User: A lone cysteine sits among the helices of this site on Arabidopsis LOB domain-containing protein 23. What suits a nanobody there?

Target: MNPKRCAACKYLRRRCPKDCVFSPYFPPNDPQKFACVHRIYGAGNVSKMLQQLPDQTRAEAVESLCFEAKCRVDDPVYGCVGIIHLLKTQIQKTQNELAKTQAEIAVAQTKLSQTHISDFM

Starting nanobody: DVQLVESGGGLVQAGGSLRLSCAASGFSVNAFDMYWGRQAPGKGREWVSGIYPLSDDTAYASSVKGRFTISRDNAKNTLYLQMNNLKPEDTALYYCAKVSFRGGIPTVYWGQGTQVTVSS

Computed backbone of the complex, before any changes:
């Protein structure tokens, strides 16, 4: 049998045990997922966290931790706060564009009313 | 069944202190980004402070840095915000938040909040 080691065990250069706590969450086709988490938090800390969680809650915790670790690689001081700020900025930009479009519609409606009165009458 | 219950708010004189608590259930506060946010009357939500999973690493908005301290007690599954040298500008509804990423989409779970009012 030649099963692929999970990304965690491959990265750690070890045999993937039968009951590997990492195996369900770190598939071999996404090595960067584990690399980020290991770099920021360490495999030992992640393993302890997973062992302390009920099985049904582990997937959400791993997915969230992986995203948060990636954010911290990209922005070591603020992590996901940086991404939330970026999204907030994009929302503000979109809201400003909407307000501008609404103002342009209002001006056009006023001009259309004036034009209809003067042009057709 | 994620629940976040804030407490410890109240009326305080400028220069005073308050300690807010956020009792969490349905998840481990150690496993997720945990934030404090606030909303002043007539204003949008403002991020105040965060604490990273699995560590004591923290971050603060510039307006509160040096005055506010976020912490958590994993045994009690509770998040705290120690607020010192309070100013009238700190008057707001304060709430804690759990940030979770499902399918690559950030989901923020908010508590109901606790009112903090700072008088001159």
């Amino acid at each position: 049998m030649n099963p692929k080691r999970c990304a965690a065990c491959k990265y750690l250069r070890r045999r993937c045990p039968k009951d590997c706590v990492f195996s369900p969450y770190f598939p071999p086709n996404d090595p960067q997922k584990f690399a980020c988490v290991h770099r920021i938090y360490g495999a030992g800390n992640v393993s302890k966290m997973l062992q302390q969680l009920p099985d049904q809650t582990r997937a959400e915790a791993v997915e969230s931790l992986c995203f948060e670790a990636k954010c911290r690689v990209d922005d070591p001081v603020y992590g996901c706060v940086g991404i939330i700020h970026l999204l907030k900025t994009q929302i503000q930009k979109t809201q400003n564009e909407l307000a501008k479009t609404q103002a342009e519609i209002a001006v056009a409606q006023t001009k259309l009313s004036q034009t209809h009165i003067s042009d057709f009458m | 069944d994620v629940q976040l219950v804030e407490s410890g708010g109240g009326l305080v004189q400028a220069g005073g202190s308050l300690r807010l608590s956020c009792a969490a259930s349905g998840f481990s506060v150690n496993a997720f980004d945990m934030y404090w946010g606030r909303q002043a009357p007539g204003k949008g939500r403002e991020w105040v402070s965060g604490i990273y999973p699995l560590s004591d690493d923290t971050a603060y908005a510039s307006s509160v840095k040096g005055r506010f301290t976020i912490s958590r007690d994993n045994a009690k599954n509770t998040l705290y915000l120690q607020m010192n040298n309070l100013k009238p500008e700190d008057t707001a509804l304060y709430y804690c938040a759990k940030v979770s990423f499902r399918g690559g989409i950030p989901t923020v779970y908010w508590g109901q909040g606790t009112q903090v009012t700072v008088s001159s």

Model: Every structure and binding outcome here is computed, not measured. Each round tests mutations against the parent, the best design so far. Numbering is sequential along each chain, with no antibody scheme.

User: Does binding rise after A31I/G103Q?

Model: No, predicted binding stays about flat, so the parent stands. In CDR1, Ile31 reaches target Leu53 as well as Met49, while CDR3's Gln103 keeps glycine's backbone hydrogen bond to target Glu63. Binder Phe32 loses some packing, possibly offsetting the gain.

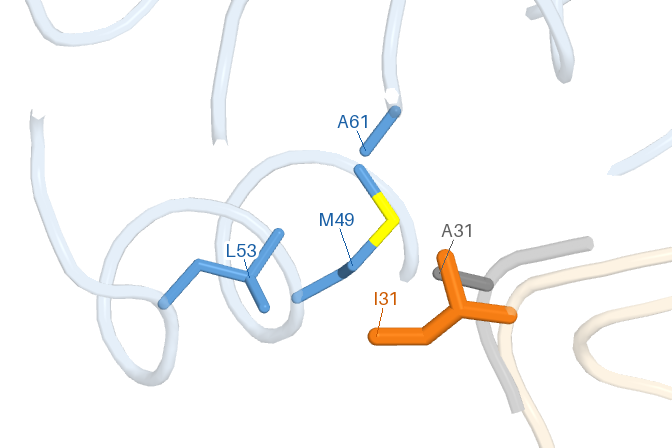
A31I, with the old side chain gray, the new one orange, and target Met49, Leu53 and Ala61 blue. Dashes in these pictures mark polar contacts in a single prediction; a bond that most other predictions lack is treated as absent in the text.

User: Would Y52F hold the target more firmly?

Model: Yes, far more firmly in the prediction, and it becomes the parent. CDR2's Tyr52 hydrogen-bonds to the target backbone at Val77, Tyr78 and Gly79. Phe52 instead packs against the last two, still touching target Glu68 and Arg72. Burying the hydroxyl may cost more than its bonds repay.

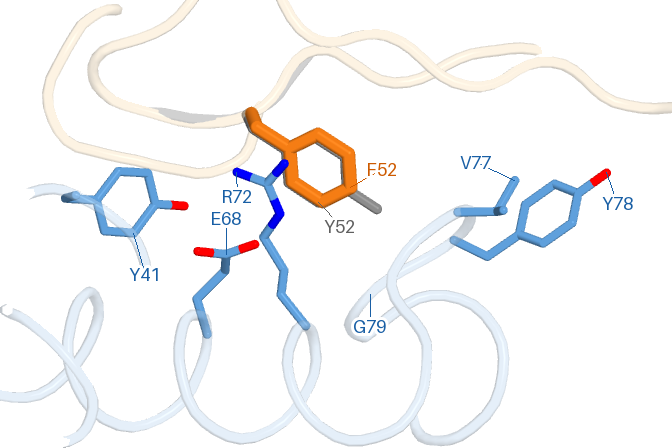
Y52F beside target Glu68, Arg72, Val77, Tyr78 and Gly79.

User: True or false: S28M/G104V favors binding.

Model: False; predicted binding is essentially unaffected, and neither mutation is kept. Binder Met28 settles against target Met49 and Leu53, and binder Val104 against target Phe67, where the old residues hardly reach. Extra hydrophobic contact at these edges seems to add little.

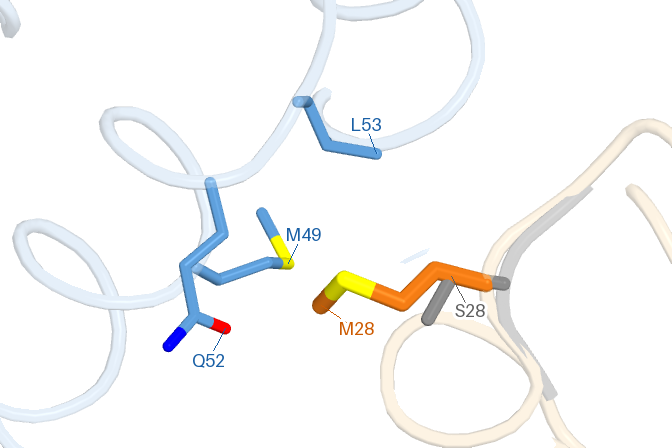
S28M near target Met49, Gln52 and Leu53.

User: Does F101L give the target a stronger partner?

Model: No, a far weaker one is predicted. CDR3's Phe101 lies against target Ser64, Phe67, Cys80 and Ile84. Leucine keeps the backbone bond to Ser64 but loses Cys80 and Ile84, suggesting that it takes the larger ring to span this patch.

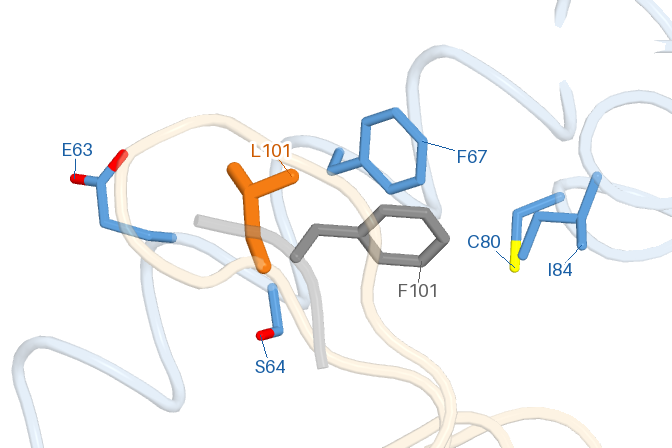
F101L among target Ser64, Phe67, Cys80 and Ile84.

User: Is D57I an improvement over the parent?

Model: No, it's a large predicted step backward. CDR2's Asp57 forms a salt bridge with target Arg72, whereas isoleucine finds no stable contact. Losing that charge pair with nothing in its place probably hurts.

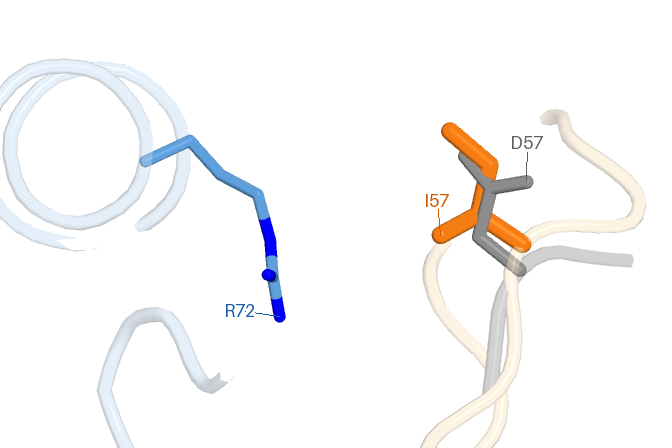
D57I beside target Arg72.

User: Does S28T/D33L/P53A/D57I bind less well?

Model: No, it is predicted to bind better and becomes the parent. In CDR1, Leu33 removes a negative charge beside target Glu68 and packs against it and Leu87, while Thr28 only grazes the target. Binder Ala53 trades proline's packing for a backbone hydrogen bond to Glu68. The nanobody shifts, and its Ile57 now meets target Cys80, perhaps explaining why it is tolerated here. No single mutation can take the credit.

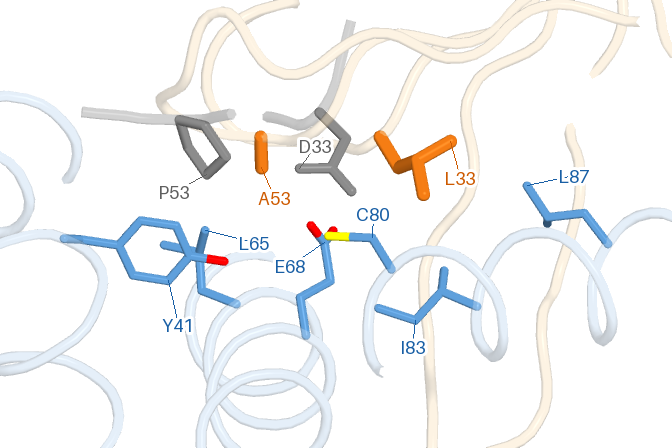
P53A and D33L with target Tyr41, Leu65, Glu68 and Leu87.

User: Does binding rise after F32Y/F52A/L54G/P106F?

Model: No, predicted binding falls steeply. In the parent, Phe32 contacts target Glu60, Ala61 and Ser64, and binder Pro106 meets target Gln90. Binder Phe52 and Leu54 cover hydrophobic patches around target Ile83 and Val46. Stripping those two side chains plausibly hurts, but the variant has no reliable modelled placement, so the cause is uncertain.

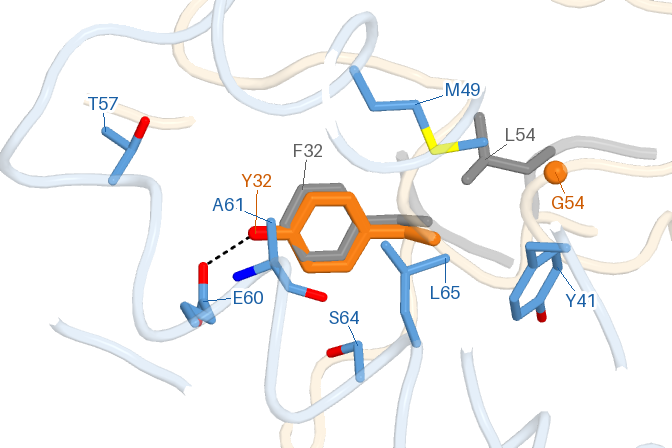
F32Y and L54G with target Tyr41, Met49, Glu60, Ala61, Ser64 and Leu65.

User: Would F101S hold on more firmly?

Model: No, far less firmly, by prediction. Serine retains the backbone bond to target Ser64 and contact with Phe67, but loses the ring's packing against target Glu68 and Ile83, and the binder moves. As with leucine, a smaller side chain seems inadequate.

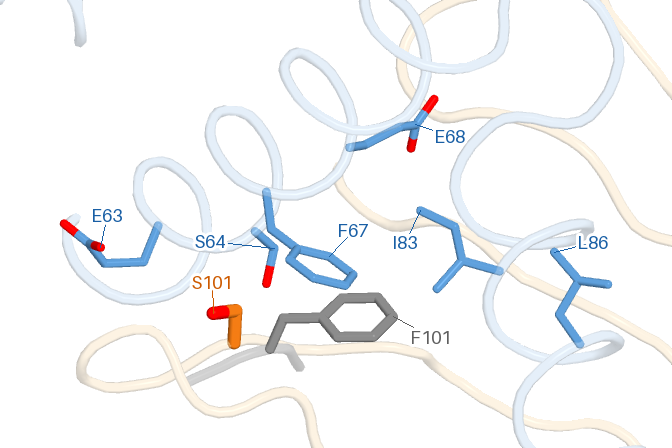
F101S among target Ser64, Phe67, Glu68 and Ile83.

User: True or false: L33Y favors binding.

Model: False; it is expected to disfavor binding strongly. Binder Leu33 touches target Glu68 and Leu87, while tyrosine meets only Ile84. Binder Phe52 also loses target Ile83, so the bulkier ring may disturb nearby packing.

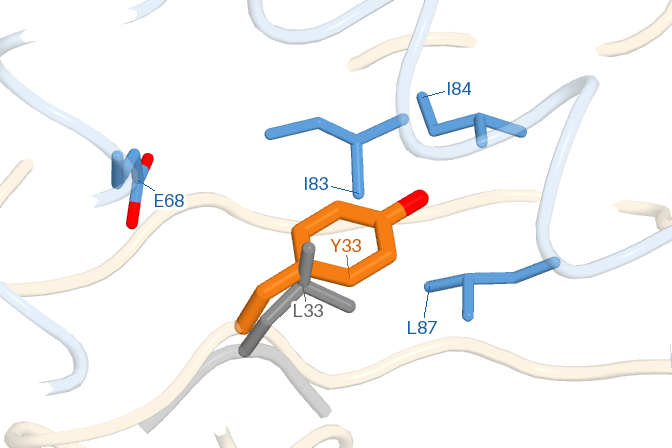
L33Y near target Glu68, Ile83, Ile84 and Leu87.

User: Could you check whether A53P makes a stronger partner?

Model: The prediction is a roughly equivalent one, so alanine stays. Proline, lacking an amide hydrogen, gives up the backbone bond to target Glu68 but packs against it and Leu65. Those effects may cancel.

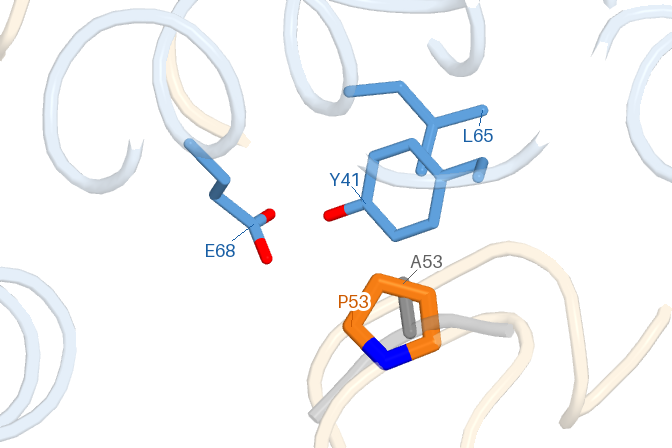
A53P beside target Tyr41, Leu65 and Glu68.

User: Is Y35L/R102N an improvement?

Model: Yes, a predicted improvement, and both mutations carry forward. CDR1's Leu35 rests on target Leu87, whereas tyrosine touches target Ile91, which framework Trp110 now picks up. In CDR3, Arg102 only brushes target Glu60 and Glu63, and asparagine makes no lasting contact. A better hydrophobic fit is plausible, though neither mutation is tested alone.

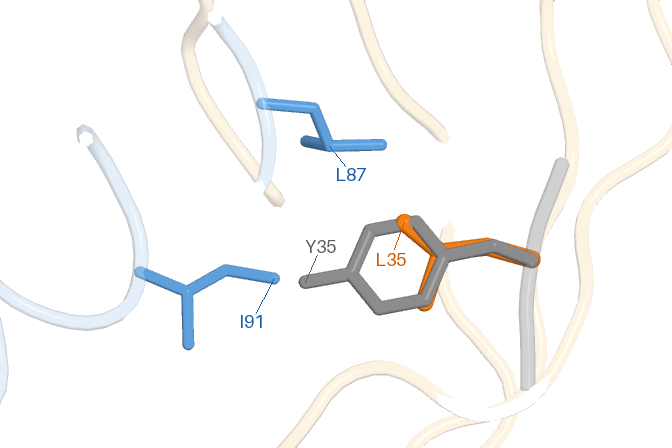
Y35L beside target Leu87 and Ile91.

User: Does K98R/S100R bind less well than this parent?

Model: Yes, less well, as modelled. CDR3's Arg98 preserves lysine's salt bridge to target Glu60, and Arg100 replaces serine's hydrogen bond with a second bridge to it. However, the binder loses contacts with target Leu53 and its Ala53 bond to target Glu68. Two bulky arginines may crowd one glutamate.

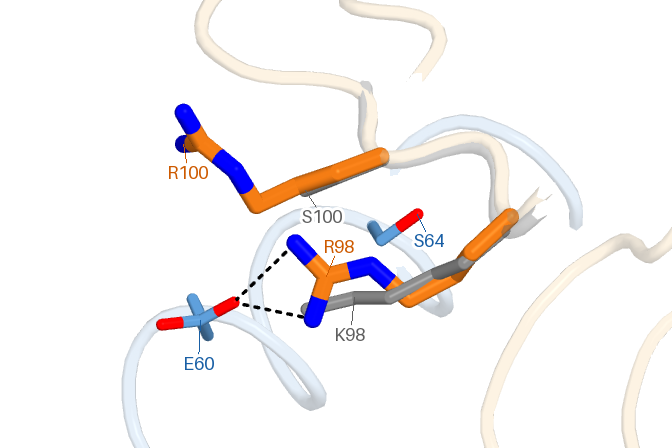
K98R and S100R near target Glu60 and Ser64.

User: Does binding rise after T28W/F32N?

Model: No, it is predicted to fall sharply. Binder Trp28 keeps target Gln52 and exchanges Leu53 for Met49. Binder Asn32 loses all of phenylalanine's packing against target Glu60, Ala61 and Ser64. The missing ring is a likely cause, though this round cannot separate the two mutations.

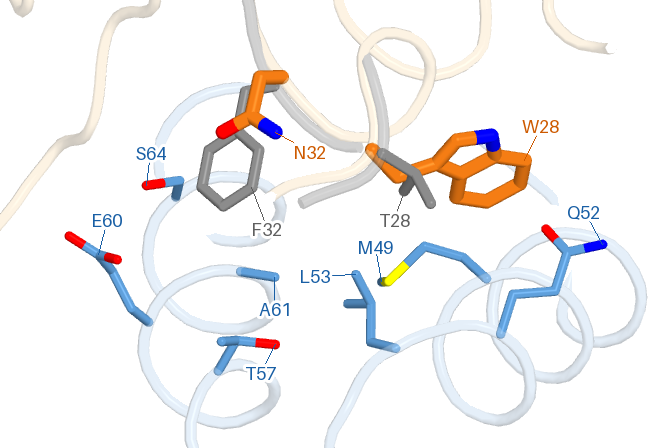
T28W and F32N with target Met49, Gln52, Leu53, Glu60, Ala61 and Ser64.

User: Would A53P give the current parent a firmer hold?

Model: No, a far weaker predicted hold. Proline again forfeits the bond to target Glu68, but now touches only Leu65. The binder shifts, and its Leu35 leaves target Leu87. The same mutation is neutral before Y35L/R102N, so its cost apparently depends on the rest of the interface.

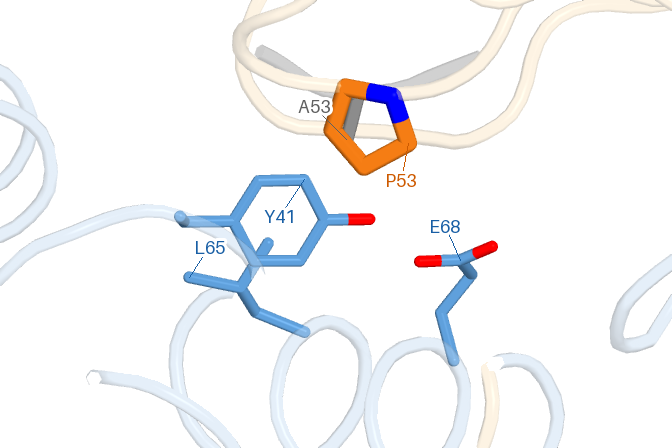
A53P with target Tyr41, Leu65 and Glu68.

User: True or false: F32S favors binding.

Model: False; computed binding is much worse. Serine merely skims target Glu60 and Ser64 and loses Ala61. The nanobody repositions, and its Ala31 leaves target Met49 and Leu53. This single mutation supports the idea that the ring seats CDR1.

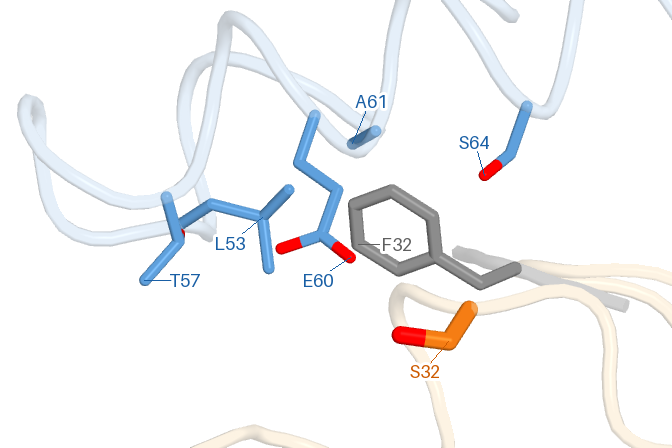
F32S near target Leu53, Glu60, Ala61 and Ser64.

User: Which design is best overall?

Model: The one carrying S28T/D33L/Y35L/Y52F/P53A/D57I/R102N. It is predicted to bind far better than the start, with a confidently modelled interface.

Final nanobody: DVQLVESGGGLVQAGGSLRLSCAASGFTVNAFLMLWGRQAPGKGREWVSGIFALSDITAYASSVKGRFTISRDNAKNTLYLQMNNLKPEDTALYYCAKVSFNGGIPTVYWGQGTQVTVSS

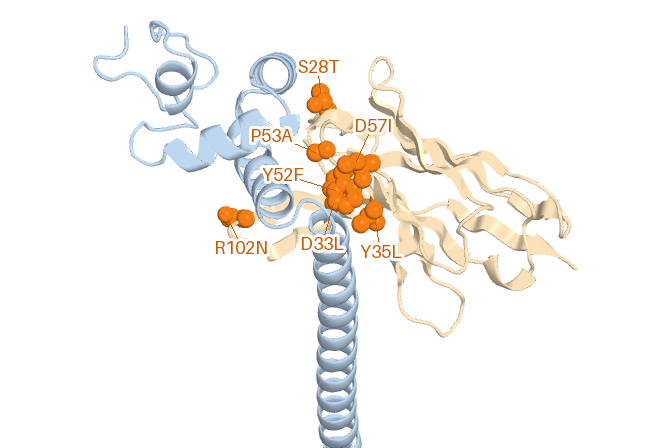
The final complex, with the target pale blue, the binder pale orange and side chains that differ from the start as orange spheres.

User: What does this target want from a binder?

Model: The predictions favor three phenylalanines on the binder: Phe32 against target Glu60, Ala61 and Ser64; Phe52 against target Cys80, Ile83 and Ile84; and Phe101 against target Phe67, Glu68 and Ile83. Aliphatic side chains fill in around them, with binder Leu33 and Leu35 on target Leu87 and binder Leu54 by target Val46 and Met49, though their support comes mostly from combined mutations.

The favored polar contacts are compact: binder Lys98 and Ser100 with target Glu60, and binder Ala53's backbone bond to target Glu68. The predictions argue against shrinking the binder's rings at 32 or 101, tyrosine at 33 or 52, paired arginines at 98 and 100, and proline at 53 in the final design. They also disfavor giving up the salt bridge to target Arg72, unless accompanying mutations give the replacement somewhere to pack.